# A helical minibinder against a DNA ligase BRCT domain

A lone tyrosine sits among the nonpolar and charged side chains of a largely helical site on the BRCT domain of DNA ligase from Anaplasma phagocytophilum. This domain was the target for a minibinder of 70 residues.

Target sequence: ETASPISGKTIVFTGVLEDMSRNEAAKYAETLGAKVGNTVTTKTDILVAGSNSGSKLDTARKLGIQVMNESEWKDLLKTVSNSE

Starting binder sequence: HHHHLSSRARRRLKRRLHRVFFKALDIVERFARREGRRRGVSPRDMNRIEQLIARMFLRILFRFLELIDQ

Predicted structure:
């Protein structure tokens, strides 16, 4: 058994997600071992950006933080759910 | 029947599935945490158990989502 690829990572969700709420996304991340933050900082590992993301997306790009859209987030969850 | 659903109806169904699975996962995790505390399960082992539960729930959820898109 291995830790998920997001275990120990700090993730921030921003904008509007189409298929799930940000609370649901945060829950999935937390139960897979990630920390969910409210603001983008130098400690943020991933920003998941839905529509209307605004300044958090700009901050993430300035800090060189990995940015995912909702489709990429869902692909990550699917991959994690199928891993051994 | 689901292959005739509009895009709008598909999105509504997917959102409802996420909400149902979110509620179910929360209930199961609360129960597991209570039982683990009662039995003296270490925090490390509890995290492993919760991750296994979450992976199982997500696997089933994504299977349903796949069927909706067919």
């Amino acid at each position: 058994e291995t830790a998920s690829p997001i275990s120990g990572k700090t993730i921030v969700f921003t904008g509007v997600l189409e298929d799930m709420s940000r609370n649901e996304a945060a829950k999935y991340a937390e139960t897979l071992g990630a920390k969910v933050g409210n603001t983008v900082t130098t400690k943020t590992d991933i920003l998941v950006a839905g529509s209307n993301s605004g300044s958090k997306l700009d901050t993430a790009r300035k800090l060189g933080i990995q940015v995912m859209n909702e489709s990429e987030w869902k692909d990550l969850l699917k991959t994690v759910s199928n891993s051994e | 029947h689901h292959h005739h659903l509009s895009s709008r109806a598909r999105r509504r169904l997917k959102r409802r599935l996420h909400r149902v699975f979110f509620k179910a996962l929360d209930i199961v995790e609360r129960f597991a945490r209570r039982e683990g505390r009662r039995r003296g399960v270490s925090p490390r082992d509890m995290n492993r158990i919760e991750q296994l539960i979450a992976r199982m729930f997500l696997r089933i959820l994504f299977r349903f989502l796949e069927l909706i898109d067919q």

All structures and shifts in binding described here came from computation, not experiment.

In the starting model, the target's Tyr28 met His18 from the binder's first helix and Leu58 from its second. Helix 1 also faced the target's Asp19, Glu24 and Lys27, while helix 2 lay across its Thr31, Leu32, Leu77, Lys78 and Ser81. Each mutant was made from, and compared with, the best sequence up to that point, called the working design.

## The target's C-terminal end and Asp19 loop

The first mutant combined H18N with R55Y and was expected to be a much weaker binder. The binder's His18 had rested against target residues Asp19, Met20 and Tyr28, hydrogen bonding to the tyrosine, while its Arg55 had lain against target Ser81. The mutant could not be placed reliably on the target, so neither swap could be singled out, and both were dropped.

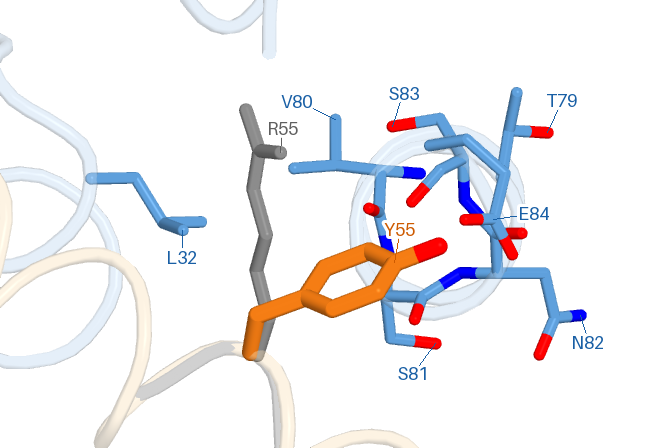
R55Y laid onto the earlier design's pose near target Leu32, Val80 and Ser81, with the old side chain gray, the new one orange and target residues blue. Only one of the repeated predictions is pictured each time, with dashes for its possible hydrogen bonds; the description keeps to bonds found in a majority of the models.

With R59L alone, the prediction was for a weaker binder. Arg59, on binder helix 2, had pressed against the target's Ser81 and hydrogen bonded to its backbone. Leucine still touched that serine and reached the neighboring Asn82, but its side chain cannot donate a hydrogen bond. The added packing apparently did not repay the loss, and arginine stayed.

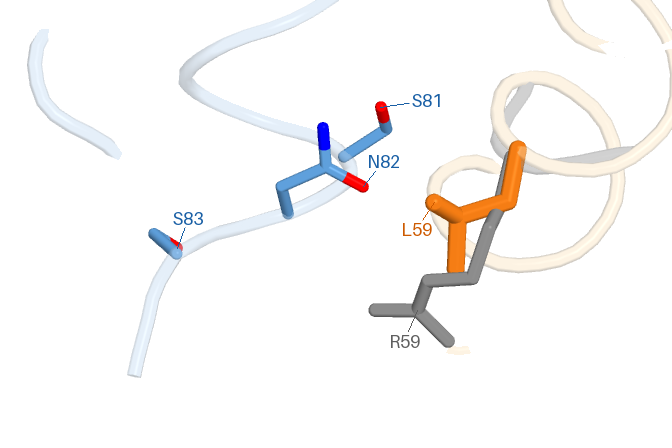
R59L beside target Ser81, Asn82 and Ser83.

R11T and R19M, both on helix 1, together gave what was expected to be a weaker binder. The binder's Arg11 had only grazed target Glu18 and Asp19, and threonine grazed Glu18 alone. The backbone hydrogen bond from position 19 to target Glu24 survived, although binder Glu29 lost its packing against target Thr31. These small changes did not clearly explain the result, and the pair was set aside.

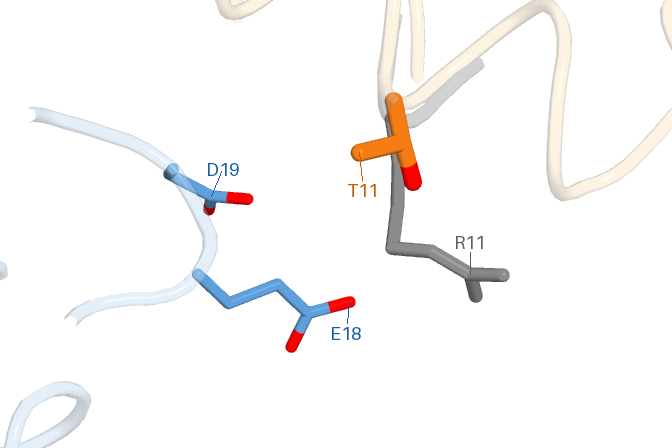
R11T near target Glu18 and Asp19.

A mutant carrying L25Y and R59Y was predicted to be a far weaker binder. In the working design, Leu25 had leaned on the target's Lys27, and Arg59 had held the backbone of target Ser81. No trustworthy complex emerged with the tyrosines. Crowding by the rings or loss of the arginine's hydrogen bond may have contributed, and neither swap was kept.

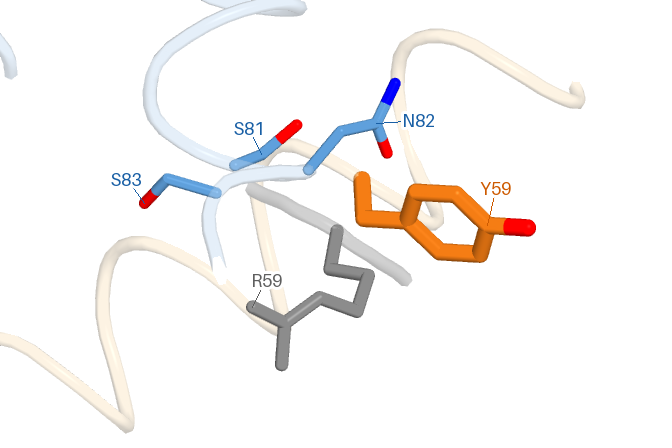
R59Y with target Ser81, Asn82 and Ser83.

The helix 2 pair R55K and E66D was expected to make a stronger binder. Lys55 preserved the packing against target Ser81 and added a hydrogen bond to target Ser83. The binder's Glu66 had lacked a steady partner, whereas the shorter aspartate formed a salt bridge with target Lys78. Since both swaps conserved charge, the gain probably came from where the charged groups sat. Both entered the working design.

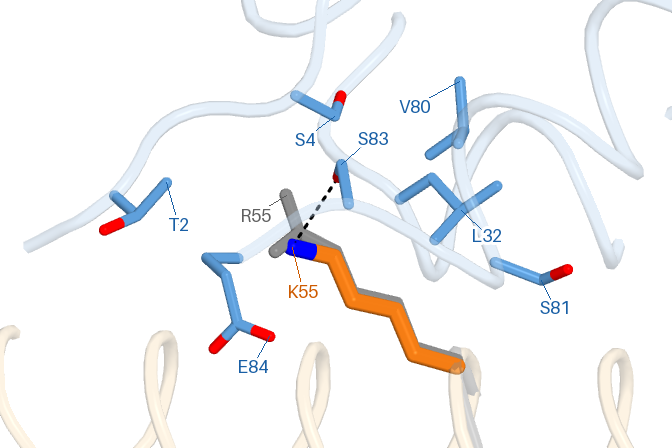
R55K among target residues including Ser4, Leu32, Ser81 and Ser83.

Combining R59M with D66T led to a much weaker predicted binder. Methionine could not reproduce the arginine's hydrogen bond to target Ser81, and threonine offered no charge to target Lys78. Removing both polar links was a plausible cause, though the mutant's placement was too uncertain to confirm it. The working design was unchanged.

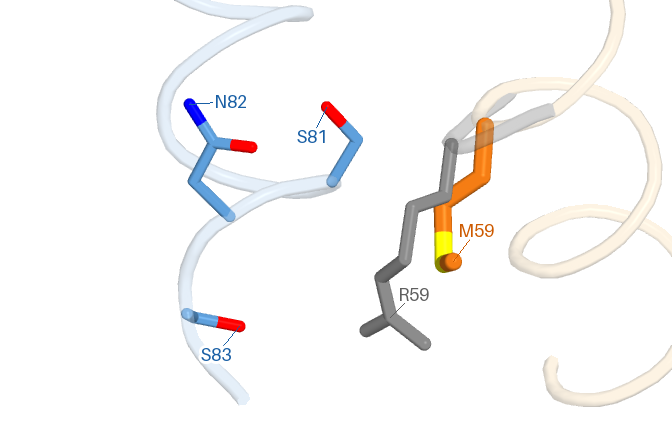
R59M alongside target Ser81, Asn82 and Ser83.

The triple mutant H18N, E29V and E50V was expected to bind about as well as the working design. Asn18 gave up the histidine's contacts but hydrogen bonded to the backbone of target Asp19. Val29 lost the salt bridge to target Lys27, while Val50 settled against target Thr31, which the glutamate had only brushed. Gains and losses may have cancelled, and the mutant was not adopted. Its tolerance of H18N cast some suspicion on R55Y in the first mutant, although the backgrounds differed.

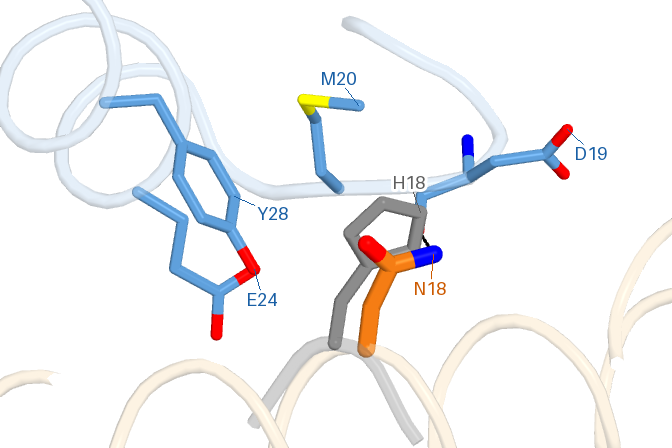
H18N facing target Asp19, Met20, Glu24 and Tyr28.

D66F, made by itself, was expected to yield a weaker binder. The salt bridge to target Lys78 disappeared, and the phenyl ring found no lasting contact in its place. This suggested that the aspartate, which was retained, suited the nearby lysine better than hydrophobic bulk did.

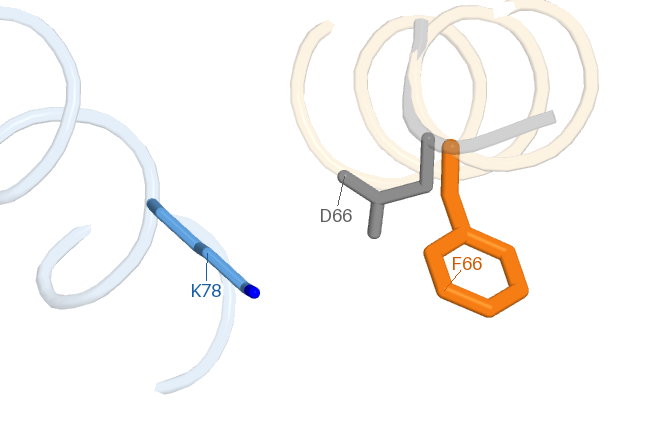
D66F and target Lys78.

For R59M paired with F62Y, the expectation was a far weaker binder. Met59 lost the backbone hydrogen bond and scarcely reached target Ser81. The binder's Phe62 had nestled against target Lys74, Leu77 and Lys78, whereas tyrosine no longer engaged Lys74. The result fitted the earlier replacements of Arg59, but a hydroxyl may also have been unwelcome among the leucine and the nonpolar lysine stems. Both swaps were discarded.

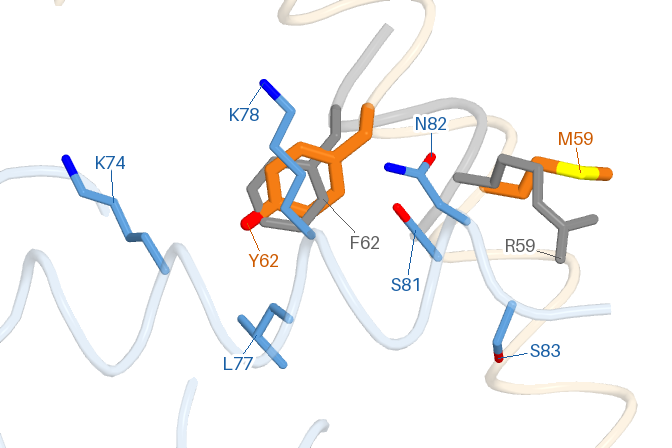
F62Y and R59M with target Lys74, Leu77, Lys78 and Ser81.

## The target helix from Lys27 to Leu32

The single swap L58R was predicted to make a much weaker binder. The binder's Leu58 had covered target Tyr28 and Leu32 in the middle of the interface, and with arginine there was no dependable bound arrangement. A long, charged side chain would probably be costly to bury against this nonpolar patch, so the result argued for the leucine, which remained.

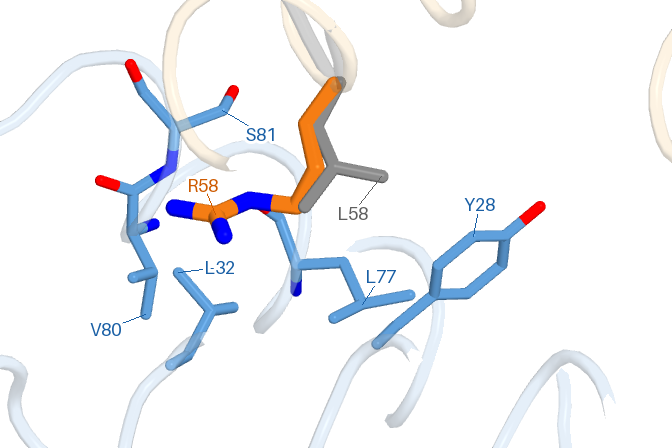
L58R laid onto the earlier design's pose, with target Tyr28, Leu32, Leu77, Val80 and Ser81.

K14N, E29L and A54H came together in a mutant expected to be a far weaker binder. Previously, binder Lys14 had only skimmed target Asp19, Glu29 had paired with target Lys27, and both Glu29 and Ala54 had touched target Thr31. The mutant gave no convincing complex and was dropped. Because valine had been tolerated at position 29, crowding by histidine in the alanine's place was a reasonable but unproven explanation.

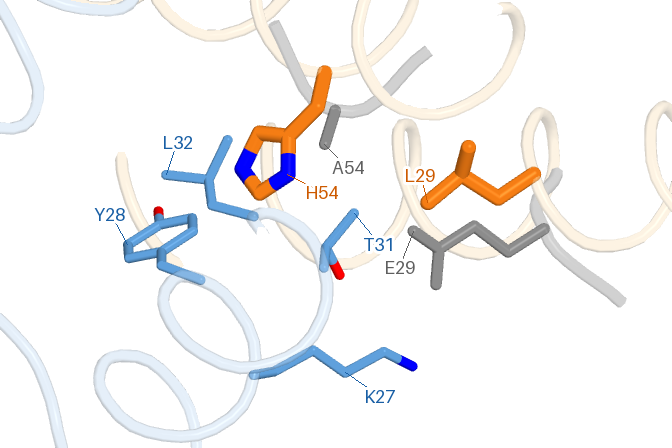
A54H and E29L near target Lys27, Tyr28, Thr31 and Leu32.

After D26E and K55R, the design was expected to be a weaker binder. Glu26 failed to maintain the aspartate's salt bridge to target Lys27, and Arg55 touched target Ser4 and Ser81 but lost the hydrogen bond to Ser83. Helix 1 also shed other contacts, including the packing of His18 against target Tyr28. Side-chain length and shape again seemed to matter even at constant charge. Neither swap was carried forward.

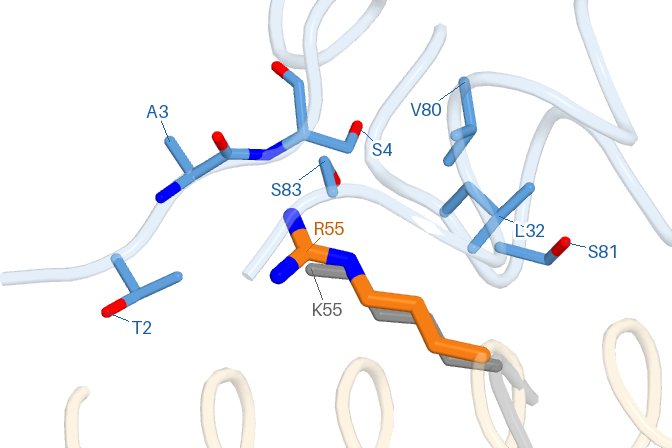
K55R among target residues including Ser4, Val80, Ser81 and Ser83.

## The charged rim of the site

The L65E mutant was expected to be a much stronger binder. Leu65, near the end of binder helix 2, had made no steady contact, whereas glutamate formed a salt bridge with target Lys74. It also came near the like-charged target Asp19, but the attraction apparently outweighed that repulsion. The binder's Lys14 now packed against Asp19 and lay close to Lys74, completing a cluster of mixed charges. L65E joined the working design.

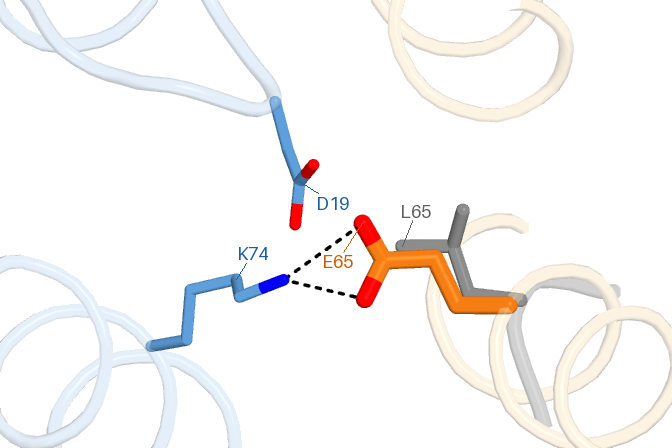
L65E with target Asp19 and Lys74.

Introducing R19N and E65Q produced a weaker predicted binder. Gln65, similar in size to glutamate but neutral, lost the salt bridge and hardly met target Lys74. Asn19 lost the backbone hydrogen bond to target Glu24, and binder Lys14 and His18 no longer packed against target Asp19. The result supported a role for negative charge at position 65 without isolating it, and the pair was rejected.

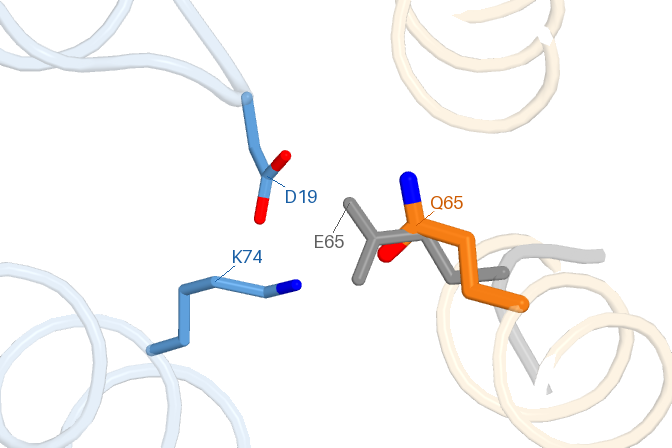
E65Q near target Asp19 and Lys74.

V20I, R44E and M56P together left the expected binding strength about the same. Binder positions 20 and 56 had no steady target contact before or after, and Glu44 gave up the arginine's salt bridge to target Glu1. That bridge, at a probably mobile chain end, may have been worth little. Proline usually disturbs a helix, yet no net penalty appeared here. The working design stayed as it was.

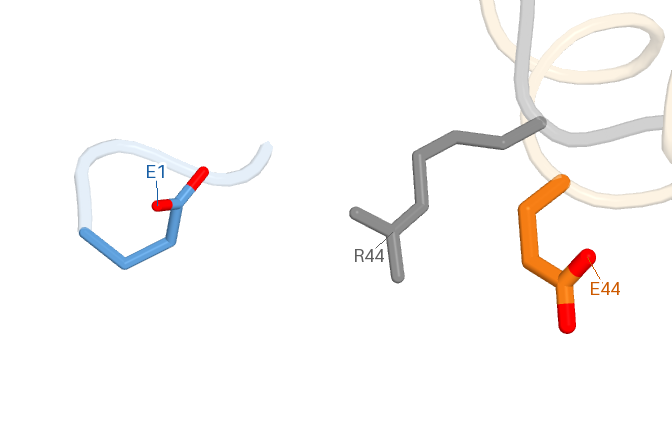
R44E and target Glu1.

## The target surface from Glu24 to Thr31

With F22A, E29V and L52M, the design was expected to be a stronger binder. The binder's Phe22 had lain against target Glu24 and Lys27, while alanine sat against Glu24 and Tyr28. Val29 surrendered the salt bridge to target Lys27 and the hydrogen bond to target Thr31, and position 52 remained without a steady contact.

Nearby, binder Leu25 shifted from target Lys27 to Thr31, and binder Asp26 and Ala54 gained packing against target Lys27 and Leu32, respectively. Removing the bulky ring may have let the helices seat better, although no swap could be credited alone. All three were kept.

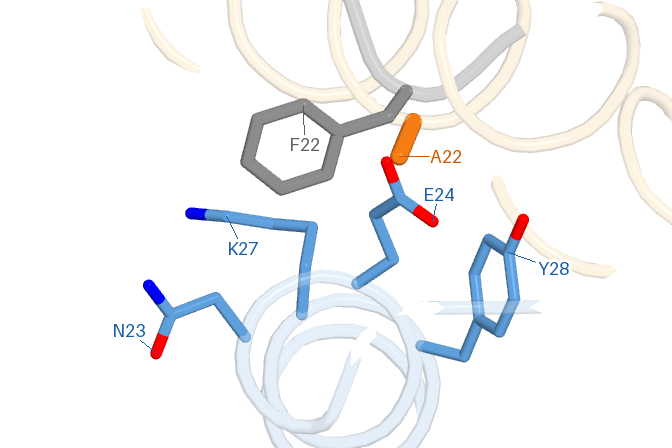
F22A beside target Asn23, Glu24, Lys27 and Tyr28.

## The whole interface

That mutant was the best design overall and was expected to be a much stronger binder than the starting sequence. It carried F22A, E29V, L52M, R55K, L65E and E66D.

Final binder sequence: HHHHLSSRARRRLKRRLHRVFAKALDIVVRFARREGRRRGVSPRDMNRIEQMIAKMFLRILFRFEDLIDQ

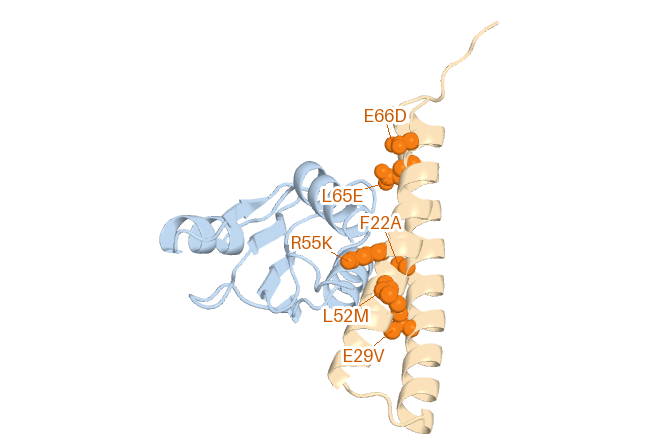
The final complex, with the target pale blue, the binder pale orange and the side chains that differ from the start as orange spheres.

The predictions favored a compact, nonpolar center on the binder: leucine at position 58 against target Tyr28, with Ala22, Leu25 and Ala54 fitted along the same target helix. The binder's His18 added packing and a hydrogen bond to that tyrosine, though asparagine was tolerated in one combination, and its Phe62 covered target Leu77 and the flanking lysines.

Around this center, they favored polar groups of suitable reach. The clearest cases were glutamate at binder position 65 for target Lys74 and arginine at 59 for the backbone of target Ser81. Aspartate at 26, facing target Lys27, and lysine at 55 drew support only from combined swaps. Aspartate at 66 was preferred to phenylalanine, although its salt bridge, like the hydrogen bond from Lys55, was not among the final model's contacts.

The predictions argued against placing arginine at binder position 58, trading Arg59 for a hydrophobic or aromatic residue, and removing the acids at 65 and 66. Less certainly, they also disfavored rings at positions 54 and 55.